The target is a winged helix-turn-helix transcriptional regulator.

Target sequence: MSKKIEISLDEINEYSRALHCPTRWRIIRLLADGNKPTKEIRNHLGEGCHSTGKQNLYYHLSELSSAGIIEMANYREEGGGAPEKVWELAVEQITVDLLKGELKDDCDN

Starting nanobody, numbered sequentially along the chain: EVQLVESGGGLVQAGESLRLSCAASGSTSAPHRTGWYRQPPGKQREGVAAIRRKRAKEYAESVKGRFAISKANAKNTVYLQMNSLRPEDTAVYYCKVNASGDLYWGQGTQVTVSS

The predicted pose of the binder on its target:
Amino acid sequence: MSKKIEISLDEINEYSRALHCPTRWRIIRLLADGNKPTKEIRNHLGEGCHSTGKQNLYYHLSELSSAGIIEMANYREEGGGAPEKVWELAVEQITVDLLKGELKDDCDN
Amino acid sequence: EVQLVESGGGLVQAGESLRLSCAASGSTSAPHRTGWYRQPPGKQREGVAAIRRKRAKEYAESVKGRFAISKANAKNTVYLQMNSLRPEDTAVYYCKVNASGDLYWGQGTQVTVSS
Repeated sequence: MSKKIEISLDEINEYSRALHCPTRWRIIRLLADGNKPTKEIRNHLGEGCHSTGKQNLYYHLSELSSAGIIEMANYREEGGGAPEKVWELAVEQITVDLLKGELKDDCDN
Repeated sequence: EVQLVESGGGLVQAGESLRLSCAASGSTSAPHRTGWYRQPPGKQREGVAAIRRKRAKEYAESVKGRFAISKANAKNTVYLQMNSLRPEDTAVYYCKVNASGDLYWGQGTQVTVSS
């Protein structure tokens, strides 16, 4: 399946909230190179100005995954440790059709 | 814990239609993406269609224009309408849900299309 989606204006707030943060842009770029476990994402972020603590990383991953920009691909077993979530980029391109869709209140099901 | 139940599979003739259903039960955050995947005989599982929480839709090129994914508002149910079925659409069809950074699969439903 393509990782390119078309959305209408009533959907844009969900994506813009997830995409406002430059640290999350870095996470997106890391995952464009291939699926990565949480520890690997943290290690890459710790190499520059986007370094973050564990709780902040979980928040960033949560914001991206709740918008469906990233998602869990599988668990990976570490030798001698608990299984680790492996993340995948689920969206590479968003196109907004300004004239498509109905004008209504934001009522999710 | 989320449980997914697929239904609507069966044996049909080429050119006919089927409608698959994926009903979600259990407690969870609302799904961000629900998708249909299929595993043809002797092949790897492949993506077919997906629908996002705000109803953005994705299709594999091989089914575009023939299959339609949709979602029932109050029923936690996602449908796959499969029209103009071909023998190469024969596969086990699986529902997949991504929610709250977790991944859930259904048990699958068989679709067989005879020529």

Every structure and binding effect described here is a computational prediction rather than a measurement.

## Candidate 1

Q: What would you expect from R33N and N98Q in the starting binder, our first template?

A: Expect much weaker binding. In the template, R33 in CDR1 forms a salt bridge with the target's E71, and N98 in CDR3 rests against that same glutamate. The candidate has no reliable pose. Losing the charge pair is a plausible cause, but the replacements cannot be judged separately.

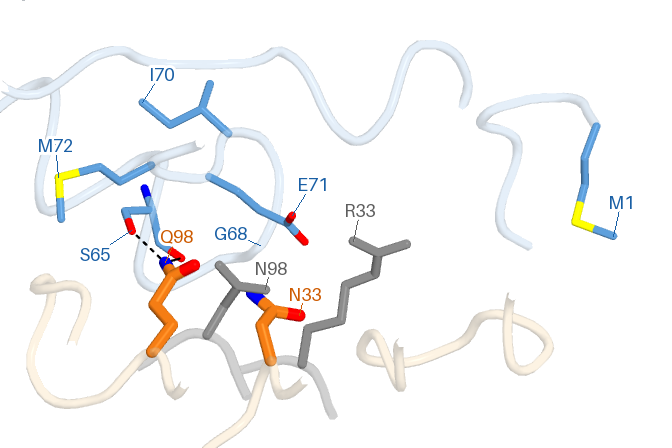
R33N and N98Q near the target's G68, E71 and M72, with old side chains gray, new ones orange and target residues blue. Here and below, any dashes link polar atoms that lie close in one sampled model; the description keeps to bonds found in a majority of the models.

## Candidate 2

Q: Choose one label for A56R with S100P: beneficial, detrimental or neutral.

A: Beneficial, by prediction. Neither original residue holds a lasting contact. Now R56 in CDR2 pairs with the target's acidic E11, and P100 in CDR3 sits against its helical S65 and S66. These gains apparently outweigh the loss of two links, from binder R52 to target G68 and from binder D102 to target K85. Both replacements enter the template.

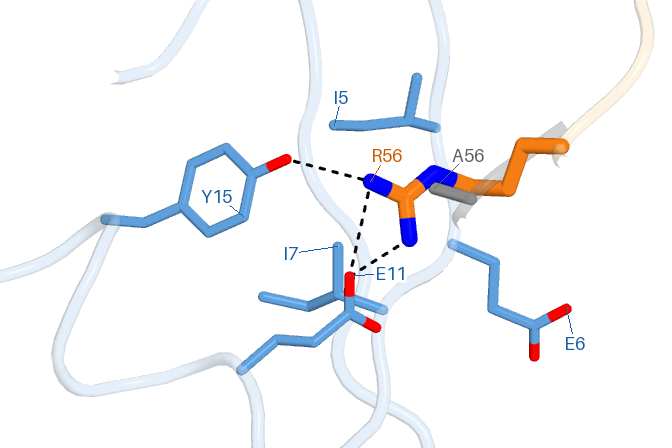
A56R beside the target's I7, E11 and Y15.

## Candidate 3

Q: With R52I, R53W, R56I and E58D in CDR2, could binding improve?

A: No, it likely weakens. R53 and R56 give up salt bridges to the target's E14 and E11 for packing contacts. R52 loses its hydrogen bond to the target's A90 backbone, and I52 only grazes I5 and Y15. D58 gains hydrogen bonds to the target's N-terminus and binder R55 reaches target D10 and E11, apparently without compensating. The template stays.

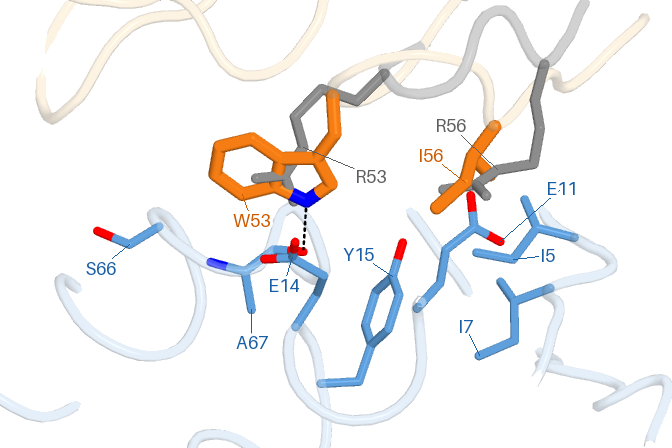
R53W and R56I near the target's I7, E11, E14 and S66.

## Candidate 4

Q: How does E58K change affinity for the target?

A: It probably lowers it sharply. E58 in CDR2 lies against the target's M1, and with lysine no dependable pose emerges. The charge reversal may be unwelcome near the target's N-terminus, in a loop already rich in positive residues.

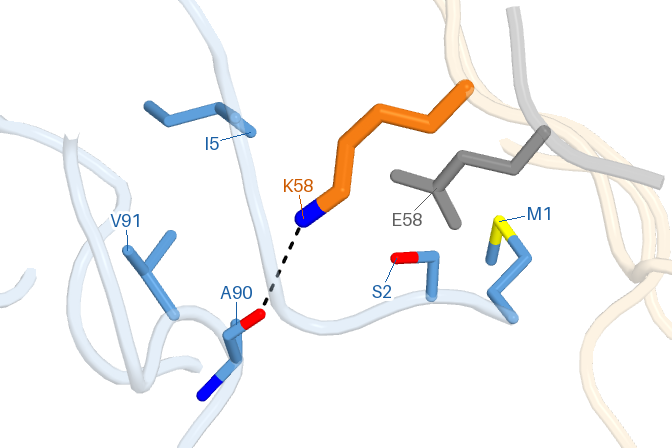
E58K near the target's M1, S2 and I5.

## Candidate 5

Q: Report the expected outcome of R33L relative to the template.

A: Likely severely impaired. Leucine cannot reproduce the CDR1 salt bridge to the target's E71, and the binder has no convincing placement. As a lone replacement, this points to R33 as an anchor.

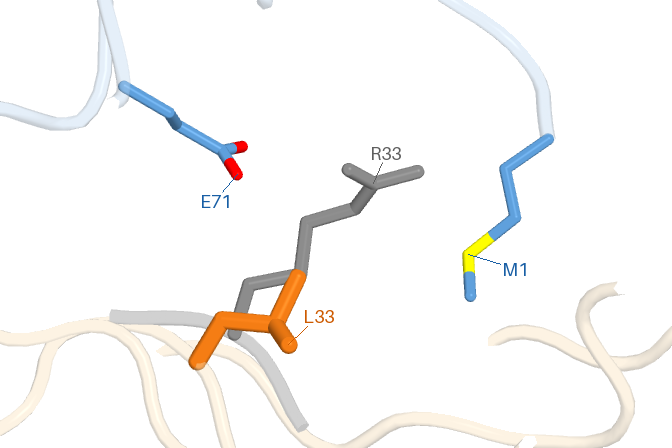
R33L beside the target's M1 and E71.

## Candidate 6

Q: Is the variant with T28I and G101L worth pursuing?

A: Not for binding, which is predicted to stay level. Position 28 in CDR1 stays clear of the target. L101 in CDR3 keeps the backbone hydrogen bond to the target's K85 and adds packing with S62 and W87. Gains and losses may cancel: the binder adds hydrogen bonds to target S65 and G68, but its R52 lets go of I5 and A90.

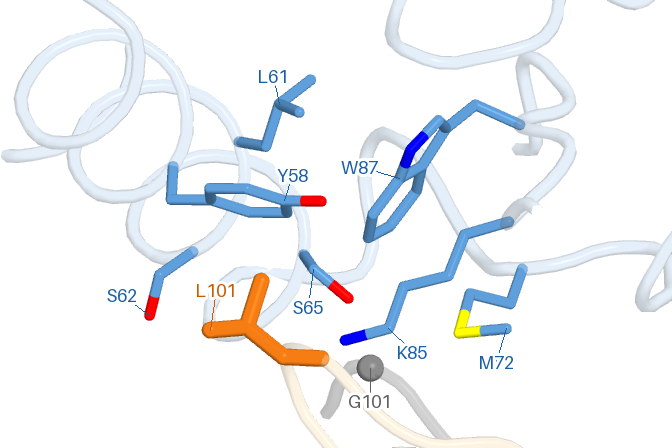
G101L near the target's S62, K85 and W87.

## Candidate 7

Q: What would you expect if L103V were applied to the template?

A: Expect weaker binding. Both side chains at this CDR3 position touch the target's M72. Elsewhere, binder G101 gains a hydrogen bond to target S65, while binder R52 leaves target I5. These shifts do not clearly explain the decline.

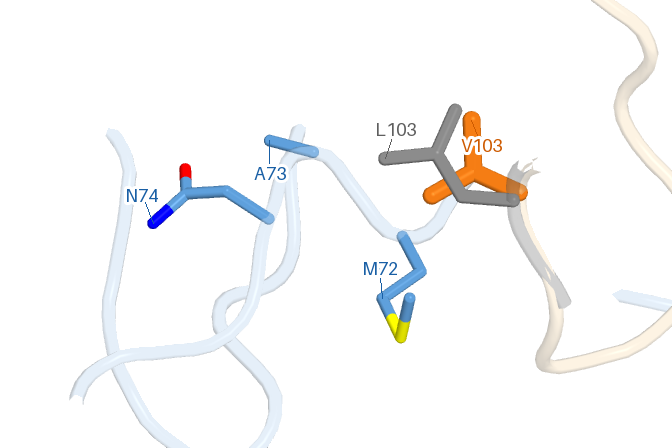
L103V beside the target's M72, A73 and N74.

## Candidate 8

Q: Choose one label for R53F with R56G: beneficial, detrimental or neutral.

A: Detrimental, by prediction. The two CDR2 arginines form salt bridges with the target's E14 and E11, and R53 also hydrogen-bonds to its S66 and A67 backbone. Neither new residue keeps hold of the target. The binder's K54 and R55 take over the glutamates, which seems only a partial repair.

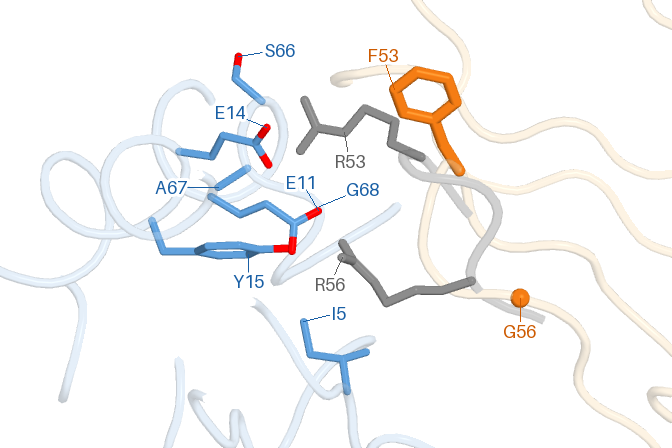
R53F and R56G near the target's E11, E14, S66 and A67.

## Candidate 9

Q: With H32N and L103P, could the binder hold the target more tightly?

A: No, binding likely drops steeply. H32 in CDR1 touches the target's G68 and L103 touches its M72, whereas the candidate has no trustworthy pose. Proline may distort the end of CDR3, though either replacement could be responsible.

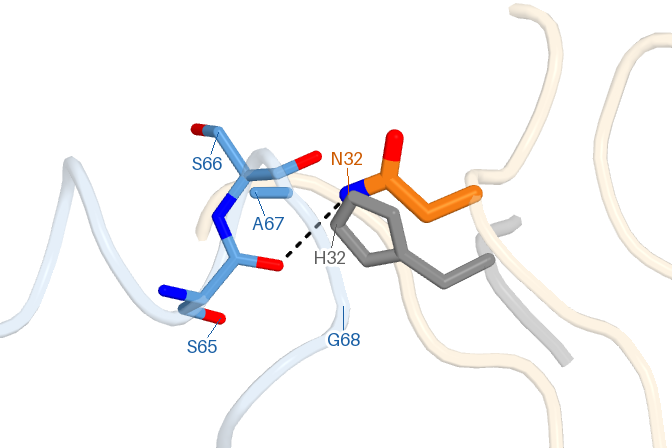
H32N near the target's S66, A67 and G68.

## Candidate 10

Q: How does A50Y change affinity?

A: It probably lowers it greatly. Like alanine, tyrosine at this CDR2 position meets the target's M1. However, the binder's Y37 and E58 lose contact with M1, and its R52 loses the bond to target A90. The large ring probably crowds the space around the methionine.

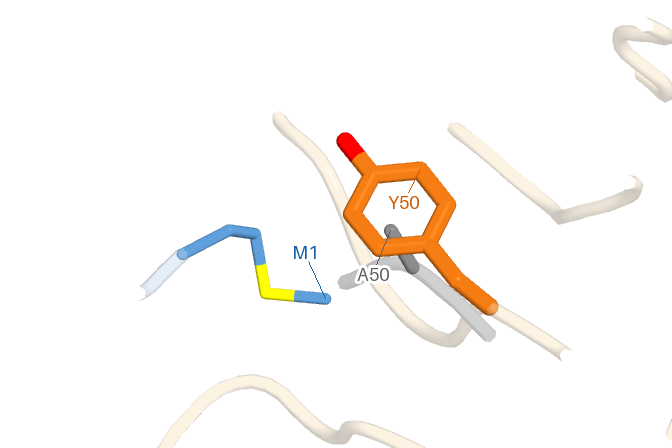
A50Y beside the target's M1.

## Candidate 11

Q: Report the expected outcome of R33V with R53L.

A: Likely far below the template. The replacements remove the charges that pair with the target's E71 and E14, and no credible pose results. Since R33L alone does similar damage, the loss of R33 could suffice, leaving the effect of L53 unknown here.

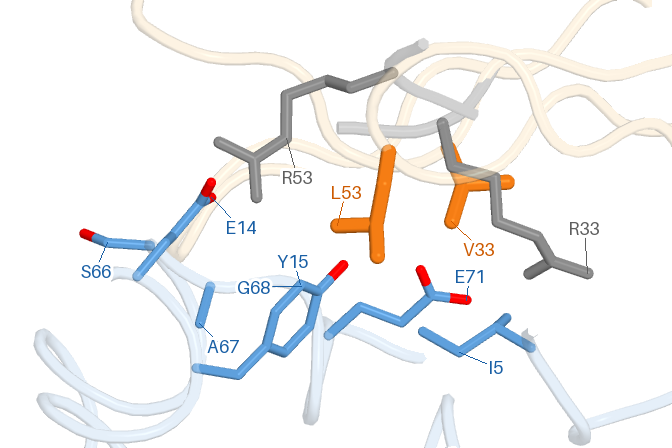
R33V and R53L laid onto the earlier design's pose, near the target's E14, Y15 and E71.

## Candidate 12

Q: Is the N98I variant worth pursuing?

A: No, it is predicted to bind far worse. Isoleucine still touches the target's E71, but it cannot make the asparagine's hydrogen bond to the M72 backbone. Binder R52 also loses target I5 and A90. A branched, nonpolar side chain probably fits poorly beside this glutamate and strand backbone.

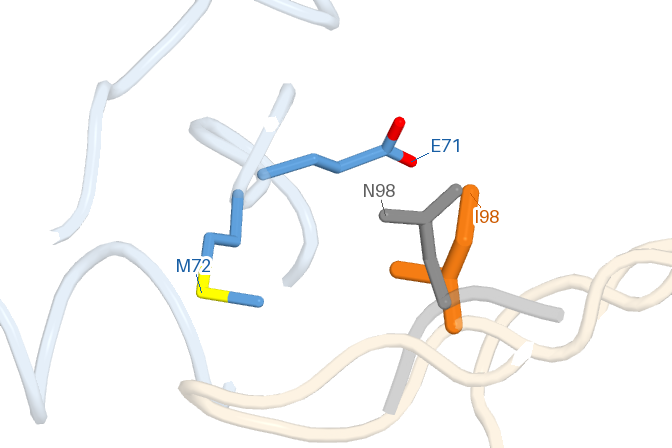
N98I beside the target's E71 and M72.

## Candidate 13

Q: What would you expect from G101P with L103I?

A: Expect much weaker binding. The template's G101 makes a backbone hydrogen bond to the target's K85, and L103 meets its M72. The candidate cannot be placed reliably. Proline restricts the backbone and lacks an amide hydrogen, so it may disrupt CDR3, but its effect is not isolated.

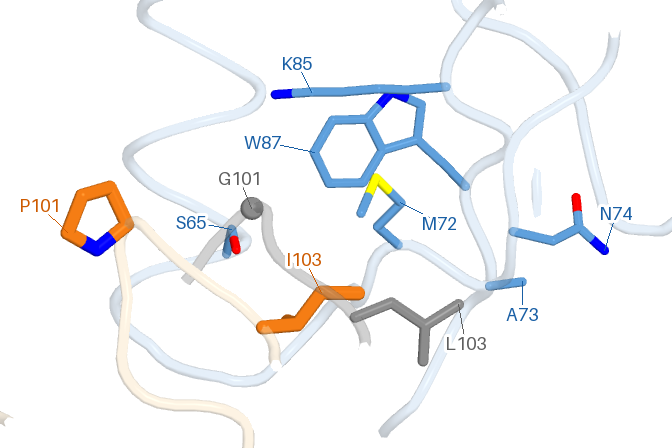
G101P and L103I near the target's M72, K85 and W87.

## Candidate 14

Q: Choose one label for H32T: beneficial, detrimental or neutral.

A: Beneficial, by prediction. Histidine and threonine both lie against the target's G68, so the contacts do not explain the gain. The smaller side chain may simply fit better where the target's helix ends. T32 joins the template.

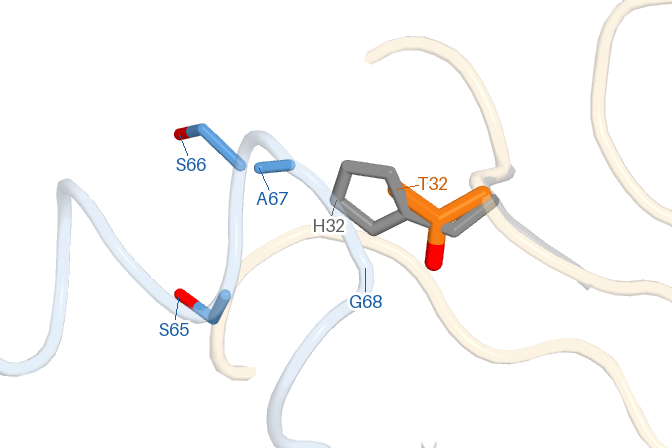
H32T near the target's S66, A67 and G68.

## Candidate 15

Q: With L103V in the template that now carries T32, could binding improve?

A: No, it likely stays level. Valine keeps the leucine's contact with the target's M72. The same replacement is unfavorable in candidate 7, so its cost seems to depend on context. The template keeps leucine.

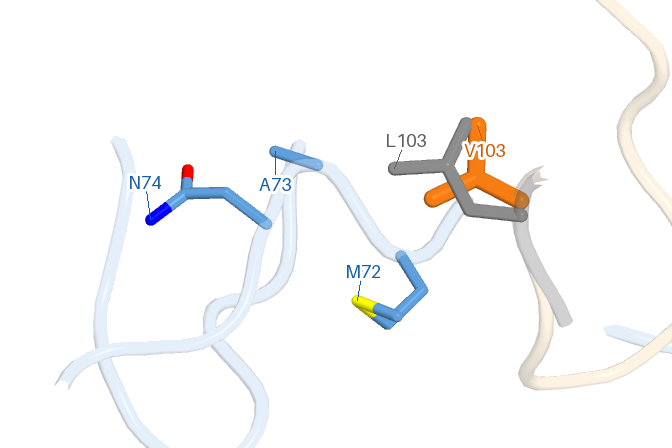
L103V next to the target's M72, A73 and N74.

## Candidate 16

Q: How do A30N, R53L, A99V and L103V together change affinity?

A: They probably raise it. Position 53 trades its salt bridge with the target's E14 and its bond to S66 for leucine packing against E14 and Y15. Binder R55 takes up the E14 salt bridge and R56 adds contact with target I7, so CDR2 may gain packing while keeping its charge pairs. N30 and V99 make no lasting contact, V103 still meets target M72, and binder N98 loses its bond to that residue. No single replacement can claim the gain, and all four enter the template.

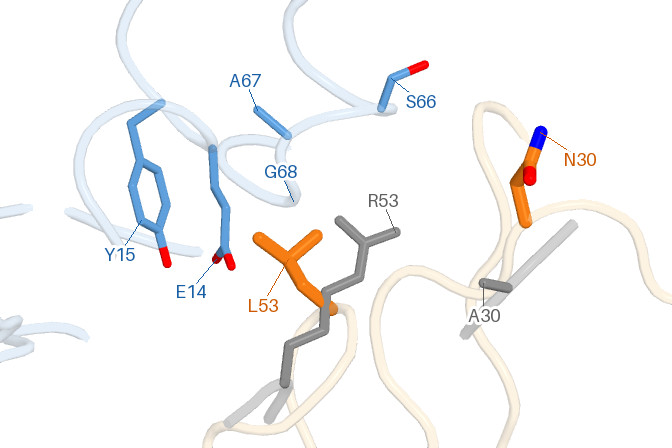
A30N and R53L near the target's E14, Y15 and S66.

## Candidate 17

Q: Report the expected outcome of R33T relative to the template.

A: Likely severely impaired. Threonine hydrogen-bonds to the target's E71, but a short, neutral side chain appears to be a poor substitute for the arginine's salt bridge. Binder R52 also shifts from target I5 toward S2.

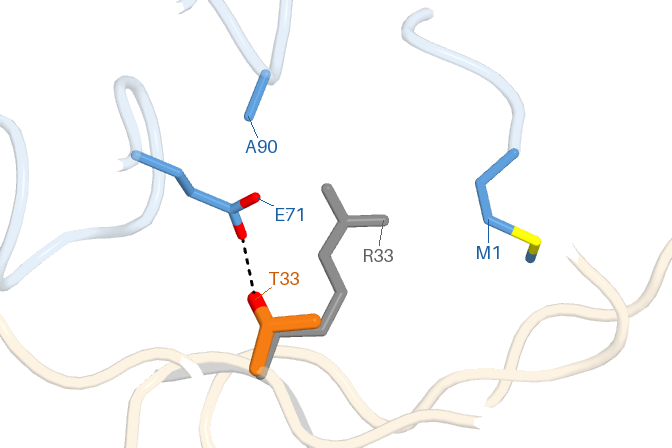
R33T near the target's M1, E71 and A90.

## Candidate 18

Q: Is the variant with T32H, R56D, Y59V and N98H worth pursuing?

A: No, it is predicted to bind far worse. R56 engages the target's E6, I7 and E11, whereas D56 only brushes K4 and I5. An acid probably suits this acidic patch poorly. H32 moves from the threonine's contact with target S66 to G68 and E71, H98 still touches E71, and V59 loses a faint contact with M1. The blame cannot be divided among the four.

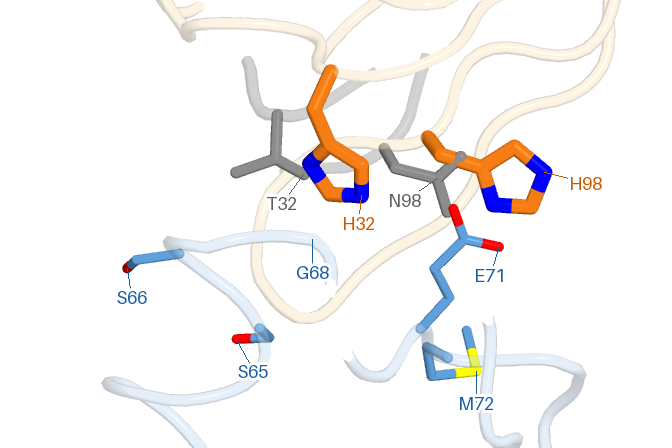
T32H and N98H near the target's S66, G68 and E71.

## Candidate 19

Q: What would you expect from K57L with G101L?

A: Expect roughly unchanged binding. Position 57 in CDR2 stays off the target. L101 keeps the backbone bonds to the target's S65 and K85 and adds packing with L61, S62 and W87. That may be offset as binder L53 leaves target E14 and P100 leaves S65. The template stays.

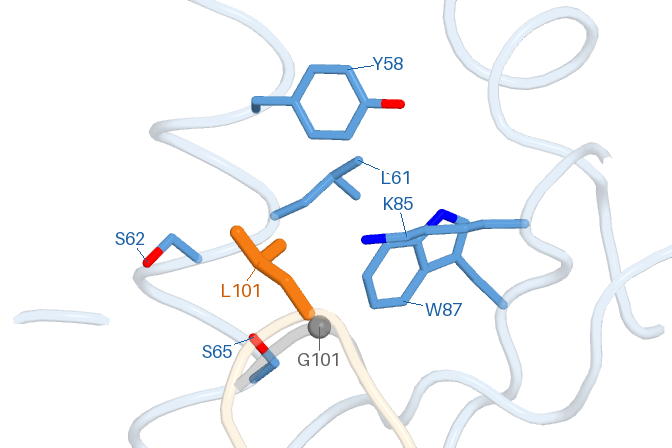
G101L near the target's L61, S62, K85 and W87.

## What the predictions favor

The best design is candidate 16, carrying A30N, H32T, R53L, A56R, A99V, S100P and L103V. It is predicted to bind far better than the start, with moderate confidence in the modelled interface.

Final sequence: EVQLVESGGGLVQAGESLRLSCAASGSTSNPTRTGWYRQPPGKQREGVAAIRLKRRKEYAESVKGRFAISKANAKNTVYLQMNSLRPEDTAVYYCKVNVPGDVYWGQGTQVTVSS

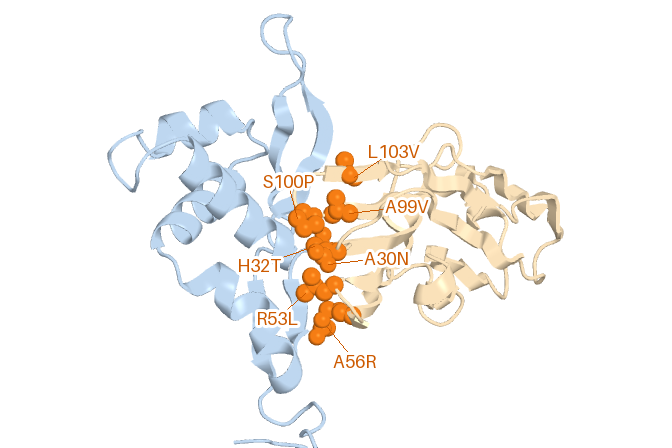
The final complex, with the target pale blue, the binder pale orange and side chains that differ from the start as orange spheres.

The predictions favor arginines facing the target's glutamates: R33 for E71, R55 for E14 and R56 for E11. With those in place, leucine at binder position 53 can lie against target E14 and Y15, while R52 holds target I5 and A90.

Elsewhere they favor compact side chains on the binder: T32 and P100 by the target's S65 and S66, A50 against M1, and polar N98 beside E71. Position 101 bonds through its backbone to target S65 and K85 and accepts glycine or leucine. Position 103 covers target M72 with leucine or, depending on context, valine.

They disfavor replacing R33, adding bulk at 50, or placing lysine at 58 or isoleucine at 98. An acid at 56 and proline at 101 or 103 also look risky, though each appears only alongside other replacements.